User: How can a binder grip a site made of exposed strands and proline-rich loops, with a few arginines among them? The target is a DUF11 domain-containing protein from Gammaproteobacteria, possibly just one domain of it.

Target sequence: MSAFIPLAQAADSTAAGGVQLECELVAEVRRDPLAPLDGPPGSQFRPFVPATHLSQGDVVYYTLRIRNPSIVYAAEVMVVQKIPANTAYVAGSAAAPGAQVEFSIDGGQSFAVPRGLQVTDEGGTRLAPPERYTHIRWQLRHPLAPGAVALARFQAIFN

Starting 76-residue minibinder: KIPEENREFIEYLLKVLEKAKKNGLKQIIDDDYAIYPYDDYIFIAFSDEDTFYLAYVEIPKEMLDFTIKELKELLK

Predicted structure:
């Protein structure tokens, strides 16, 4: 059986006034995994290719495209994305100034910033490691115009 | 009233959009943000501290004036 891209489920989204958003998760890998990643995002040169075949340890670059297909502004946009199966979240890779970003370690039941995600064992209480993260939640700080697309990104390691 | 952190970002976004409009929707590459024009939309990327640009938005060019107006209304 060949290696493959895990099918990621569409994000769950909400917006004020019942506006329906369209979400698509795009998975990419480095064209040359040995080259340094440089240049601002959105430049015409793209050092990424679609993640069509994955090997253990590959870093997958995910882009969640959140589109407002309606004719009205979408306010209070919130999107929850399950971290894809067989991957582990890369710490710090989901920070976004245009959105508040929180995570879940309990299957999407509760969300907090990394400092508020703790596990307790015989050694005491400690911060949850990123491989325990199950979901990412983005809350946009601004409304999304008709036809606009917000891009939310994160990285995960395939196993 | 909108949350303070949202107000701060909306004020910044408004500055960026007005700069894009004043500059005729031409490409801008700044320390804190970049604007790339495409046929039907503009692509905006923001820098977050010392990291790669993390927040991106594609806004249809035809919606730019209305978006500026909407953001100004939110700040009132």
């Amino acid at each position: 059986m060949s290696a493959f891209i895990p099918l990621a489920q569409a994000a769950d989204s909400t917006a004020a006034g019942g506006v329906q958003l369209e979400c698509e998760l795009v998975a990419e890998v480095r064209r040359d995994p040995l080259a340094p990643l440089d240049g601002p995002p959105g430049s015409q040169f793209r050092p990424f290719v679609p993640a069509t075949h994955l090997s253990q340890g590959d870093v997958v670059y995910y882009t969640l495209r959140i589109r407002n297909p309606s004719i009205v502004y979408a306010a209070e946009v919130m999107v929850v994305q399950k971290i894809p199966a067989n991957t582990a979240y890369v710490a710090g890779s989901a920070a976004a100034p245009g959105a508040q970003v929180e995570f879940s370690i309990d299957g999407g039941q509760s969300f907090a910033v990394p400092r508020g995600l703790q596990v307790t064992d015989e050694g005491g209480t400690r911060l949850a490691p990123p491989e325990r993260y199950t979901h990412i939640r983005w809350q946009l700080r601004h409304p999304l115009a008709p036809g606009a697309v917000a891009l939310a990104r994160f990285q995960a390691i395939f196993n | 009233k909108i949350p303070e952190e949202n107000r701060e970002f909306i004020e910044y976004l408004l500055k960026v959009l007005e700069k894009a409009k004043k500059n005729g929707l031409k490409q801008i590459i700044d320390d804190d943000y970049a604007i790339y024009p495409y046929d039907d939309y503009i692509f905006i990327a923001f820098s977050d501290e010392d990291t790669f640009y993390l927040a991106y938005v594609e806004i249809p060019k035809e919606m730019l004036d209305f978006t500026i107006k909407e953001l100004k209304e939110l700040l009132k």

Expert: Strand edges offer backbone hydrogen bonds, prolines offer nonpolar surface, and arginines offer charge. Here the binder's third strand pairs with the target's Val149 and Leu151, while its two helices meet nearby loops. All structures and binding effects are computed, and none has been tested experimentally.

User: The binder's Ile59, on that third strand, only grazes the target's Ala148. True or false: I59V would outperform the baseline, our best design so far.

Expert: False, it is predicted to underperform badly. Val59 makes no lasting contact, the binder shifts, and its second helix loses several contacts with the target's Tyr73. Ile59 may support the binder's own packing.

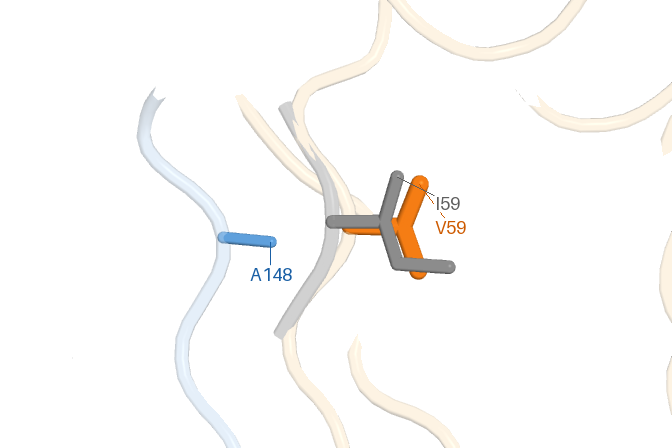
I59V near the target's Ala148, with the old side chain gray, the new one orange and target residues blue. Dashes in these pictures mark polar contacts in a single prediction; the description keeps to bonds found in a majority of the models.

User: The binder's Phe43 rests on the target's Leu151, and its Leu71 on Pro143. If F43P+L71E were made, would binding suffer?

Expert: Yes, predicted binding suffers severely, and no reliable pose emerges. Proline could disrupt the second strand, and glutamate puts charge against a nonpolar ring, but this trial cannot separate them.

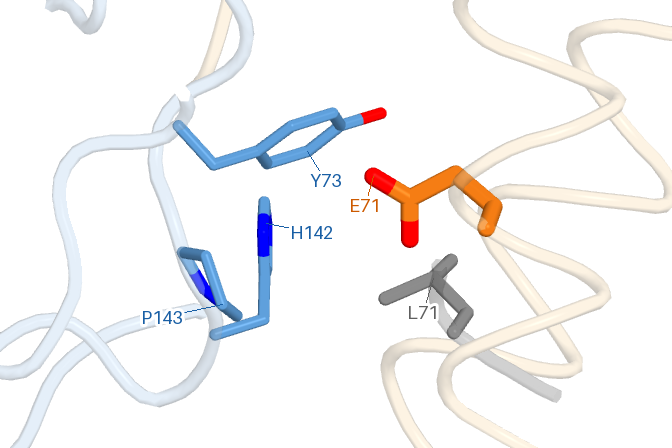
L71E with the target's Tyr73, His142 and Pro143.

User: Phe9, on the binder's first helix, lies against the target's Pro97, Gly98, Arg141 and His142. Does F9L sacrifice binding strength?

Expert: Yes, a great deal is predicted to go, and the binder cannot be placed with confidence. Leucine is still hydrophobic but probably cannot span both loops as the flat ring does.

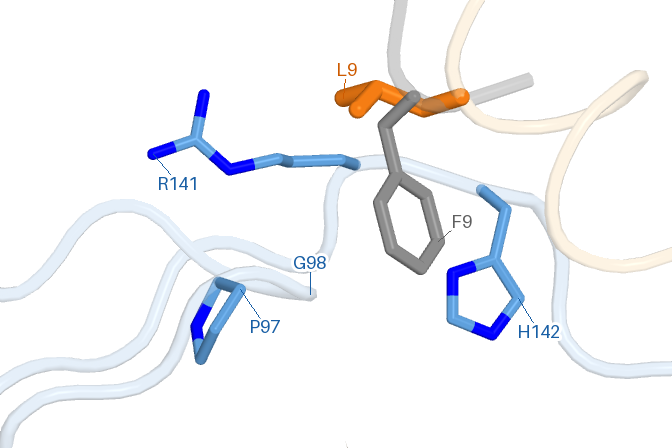
F9L with the target's Pro97, Gly98, Arg141 and His142.

User: Should I expect F9K, replacing that same ring between the loops, to boost binding?

Expert: No, expect a steep decline, again without a dependable pose. Lysine also lacks the ring, and would bring positive charge near the target's Arg141. Both results suggest a need for aromatic shape here.

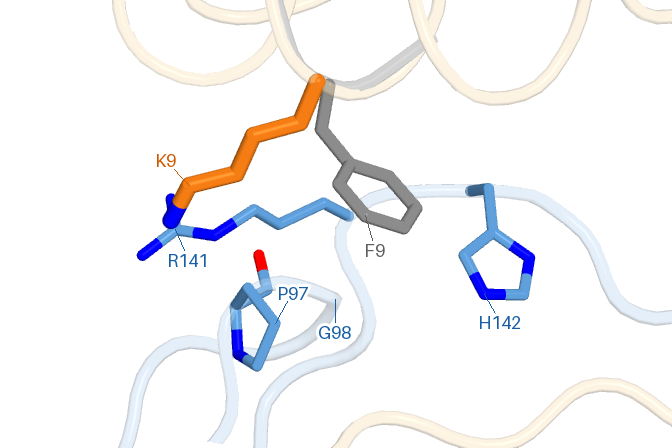
F9K laid onto the earlier design's pose, with the target's Pro97, Gly98, Arg141 and His142.

User: The binder's Tyr56 touches the target's Pro41, Leu151 and Arg153, and pairs with Leu151's backbone. True or false: Y56R would outperform the baseline.

Expert: False, it is predicted to fall far behind. The backbone bond survives, but the pose moves and Arg56 no longer touches Pro41. It also sits close to Arg153, so repulsion probably contributes.

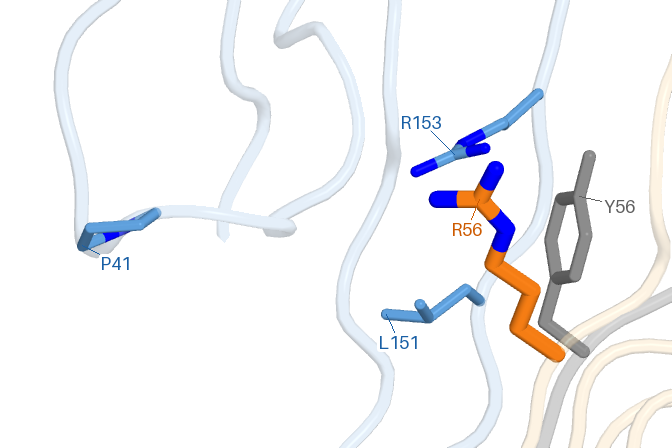
Y56R with the target's Pro41, Leu151 and Arg153.

User: Leu71, on the binder's second helix, contacts the target's Pro143. If L71F were made, would binding suffer?

Expert: No, predicted binding actually improves, and L71F enters the baseline. Phe71 still meets Pro143, plausibly giving it a broader face, since aromatic rings stack well on proline. The binder's Tyr38 also gains packing against Pro41, and its Thr67 against Tyr73.

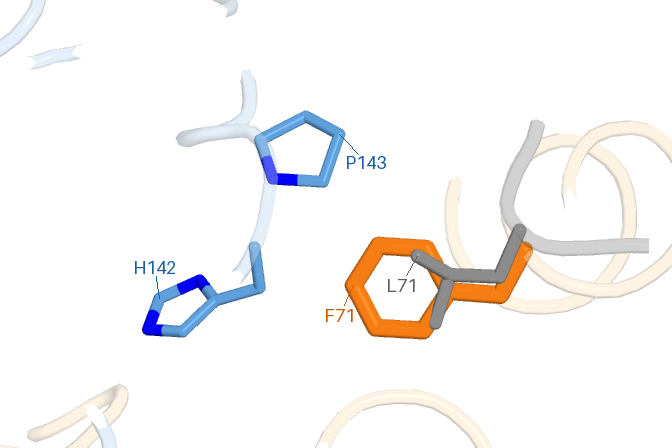
L71F with the target's His142 and Pro143.

User: On the binder's third strand, Ala55 brushes the target's Leu151, and Val57 brushes Val149 and Ala150. Does A55I+V57L sacrifice binding strength?

Expert: No, modelled strength improves, and both edits join L71F in the baseline. The binder resettles, with Ile55 against Pro41 and Leu151, its backbone hydrogen-bonded to Arg153, and Leu57 against His142 and Ala150. The binder's Tyr36, Tyr38 and Phe52 gain contacts along the target's Pro36–Gly42 loop, though Tyr38 loses a hydrogen bond. The larger side chains probably fill spare room, but neither can take sole credit.

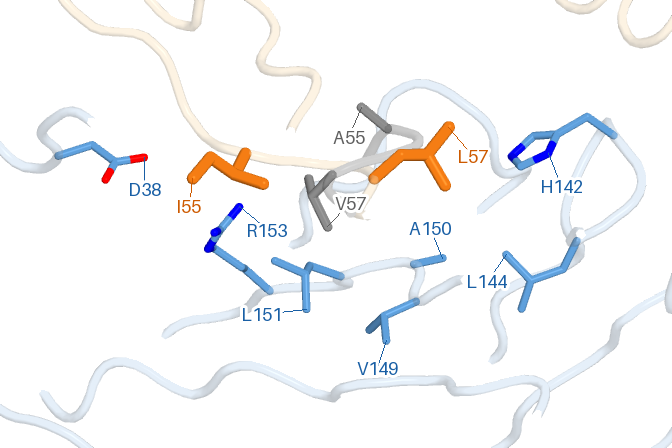
A55I+V57L, with the old binder laid onto the new pose, among the target's Asp38, His142, Leu144, Val149, Ala150, Leu151 and Arg153.

User: The binder's Glu5 now forms a salt bridge with the target's Arg141, while Leu57 meets His142 and Ala150. Should I expect E5Q+L57A to boost binding?

Expert: No, expect a large decline. Gln5 touches Arg141 without the charge pairing, Ala57 hardly reaches Val149 and Ala150, and the binder's Tyr36 and Tyr38 lose loop contacts. Either edit could be responsible.

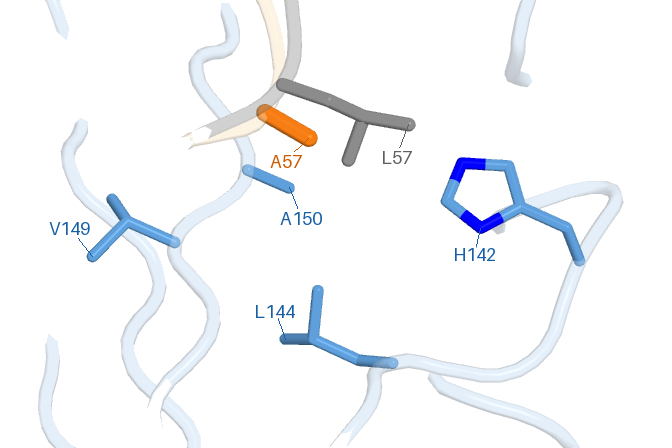
L57A with the target's His142, Leu144, Val149 and Ala150.

User: The binder's Asn6 lies against the target's Arg141, and its Leu54 against Asp38. True or false: N6L+L54I would outperform the baseline.

Expert: False, the prediction is much poorer. Leu6 still touches Arg141, while Ile54 trades Asp38 for Arg153. These modest contact changes don't explain so large a drop or show which edit causes it.

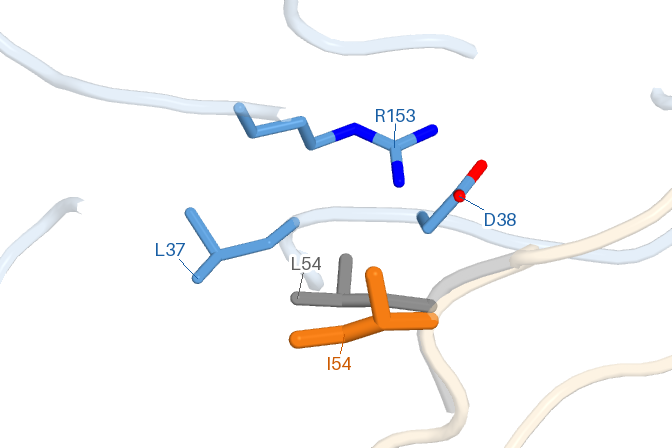
L54I with the target's Leu37, Asp38 and Arg153.

User: If L57I were made, changing only the binder residue that meets the target's His142 and Ala150, would binding suffer?

Expert: Yes, binding is predicted to suffer. Ile57 keeps His142 but loses Ala150, and nearby contacts reshuffle, with the binder's Ile55 leaving Leu151. The two side chains are the same size, so leucine's branching farther from the backbone probably fits better.

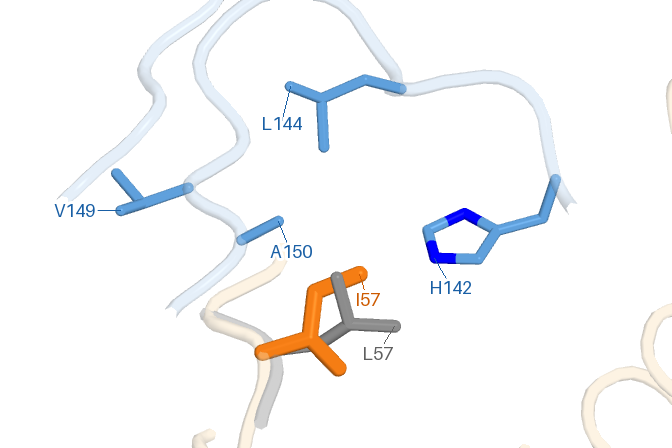
L57I with the target's His142, Leu144, Val149 and Ala150.

User: The binder's Tyr36 covers the target's Pro40 and Pro41, and Phe66 hydrogen-bonds to Tyr73 through its backbone. Does Y36F+F66L sacrifice binding strength?

Expert: No, predicted strength is roughly preserved, and the baseline stays as it is. Phe36 moves to Gly42 and some other loop contacts disappear. Leu66 keeps the bond to Tyr73, which needs no particular side chain and may explain some of the tolerance.

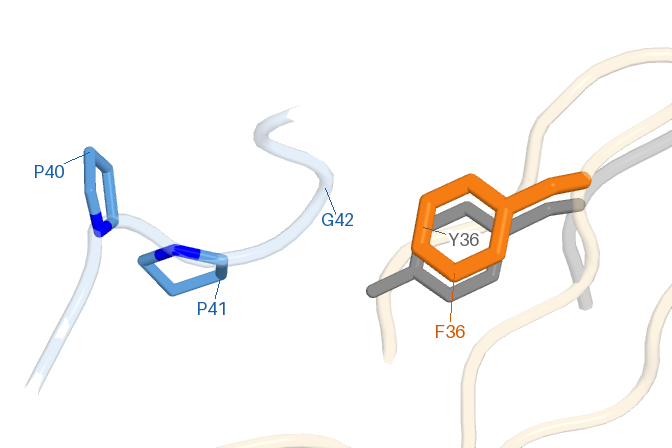
Y36F with the target's Pro40, Pro41 and Gly42.

User: The binder's Glu58 makes a salt bridge with the target's Arg65, and both packs against Val149 and pairs with its backbone. Should I expect E58K to boost binding?

Expert: No, expect a sharp decline. Lys58 retains both Val149 interactions, but the salt bridge goes, as do several contacts with the Pro36–Gly42 loop. Reversing the charge beside Arg65 is the likely cause.

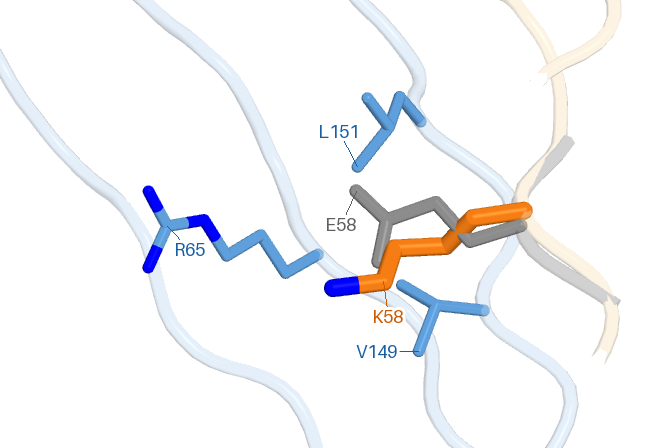
E58K with the target's Arg65, Val149 and Leu151.

User: The binder's Phe43 now sits on the target's Pro41, and Glu58 bridges to Arg65. True or false: F43M+E58L would outperform the baseline.

Expert: False, it is predicted to underperform. Met43 keeps Pro41, while Leu58 holds Val149 and adds Leu151 but cannot pair with Arg65. Contacts elsewhere also rearrange. A milder drop than with lysine fits removing a charge rather than reversing it, though F43M clouds the comparison.

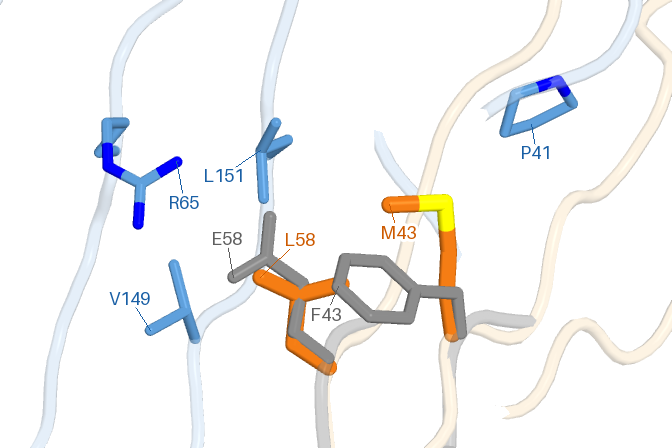
F43M+E58L with the target's Pro41, Arg65, Val149 and Leu151.

User: The binder's Phe52 touches the target's Pro36, and its Phe71 touches Pro143. If F52G+F71L were made, would binding suffer?

Expert: Yes, modelled binding weakens. Gly52 only skims Leu37, Leu71 stays on Pro143, and the binder's Ile55 loses its bond to Arg153. Undoing L71F could account for the decline, so the cost of glycine is uncertain.

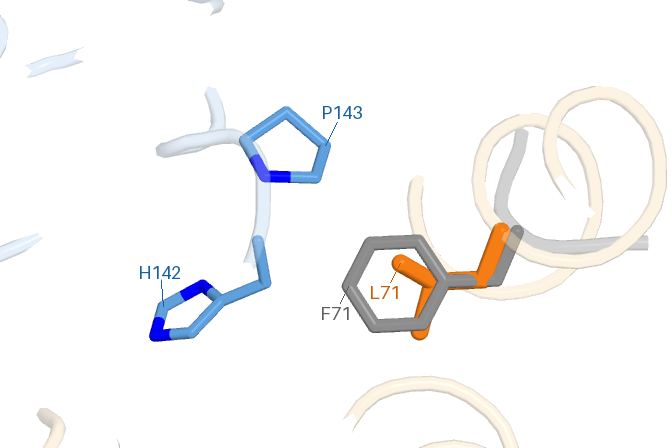
F71L with the target's His142 and Pro143.

User: The binder's Glu5 pairs with the target's Arg141, and its Leu54 rests on Asp38. Does E5Y+L54Q sacrifice binding strength?

Expert: Yes, the predicted loss is large. The pose changes, and Tyr5 spreads over Arg141, His142 and Pro143 without a salt bridge, while Gln54 scarcely reaches Asp38 or Arg153. The binder's Phe9 also loses Arg141. Lost charge pairing or lost packing at position 54 could each be to blame.

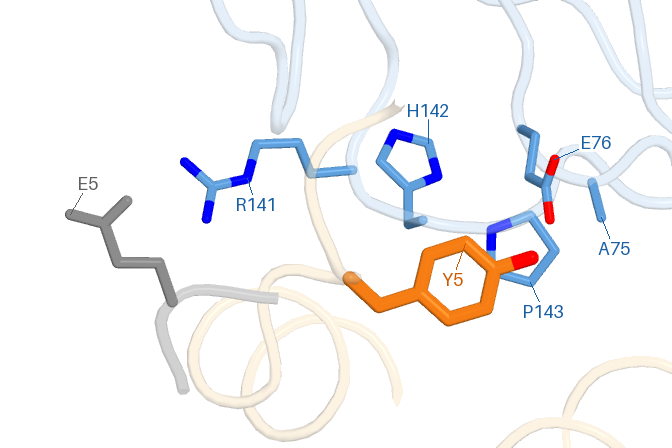
E5Y, with the old binder laid onto the new pose, near the target's Ala75, Glu76, Arg141, His142 and Pro143.

User: Glu70, on the binder's second helix, leans on the target's Tyr73. Should I expect E70Y to boost binding?

Expert: No, expect little change, so the edit is not kept. Tyr70 touches both Tyr73 and Pro143, and the binder's Ile10 also reaches Pro143. Perhaps that proline is already well covered by Phe71 and Leu74.

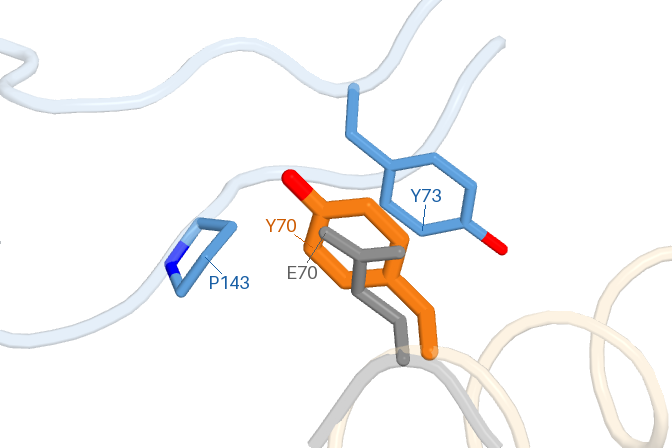
E70Y with the target's Tyr73 and Pro143.

User: Which design is best overall?

Expert: The one carrying A55I+V57L+L71F, which is predicted to bind far better than the start, with a confidently modelled interface.

Its sequence: KIPEENREFIEYLLKVLEKAKKNGLKQIIDDDYAIYPYDDYIFIAFSDEDTFYLIYLEIPKEMLDFTIKEFKELLK

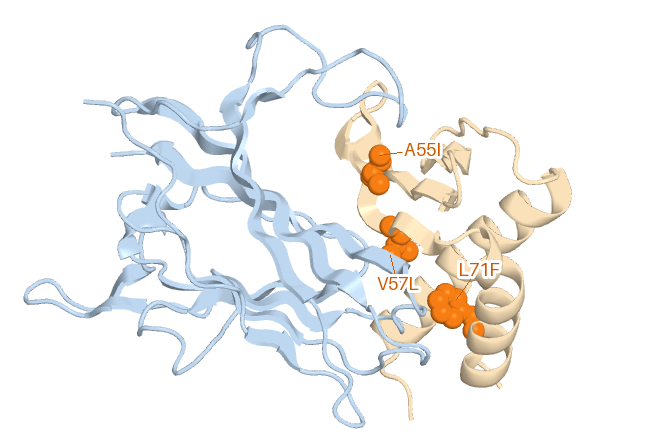
The whole final complex, with the target pale blue, the binder pale orange and side chains that differ from the start as orange spheres.

User: What does this target want from a binder?

Expert: The predictions favor a strand paired with the target's Val149 and Leu151 and lined with well-fitting hydrophobic side chains: Ile55 against Pro41 and Leu151, and Leu57 against His142 and Ala150. They also favor keeping the binder's Ile59, despite its slight contact.

Aromatic rings are preferred at three binder positions. Phe9 spans the target's Pro97 and His142 loops, and Phe71 covers Pro143. Tyr56, in the final pose, packs along Ala96–Gly98 and hydrogen-bonds to Gly98 and His142.

Acidic side chains suit the target's arginines, with Glu58 facing Arg65 and, less certainly, Glu5 facing Arg141. Glu5 and Leu54 look worth keeping, although both change only in paired edits. Binder positions 36, 66 and 70 appear more forgiving.

The predictions argue against positive charge at binder positions 9, 56 and 58, leucine at 9, isoleucine at 57 and valine at 59. Extra contacts alone do not guarantee better predicted binding.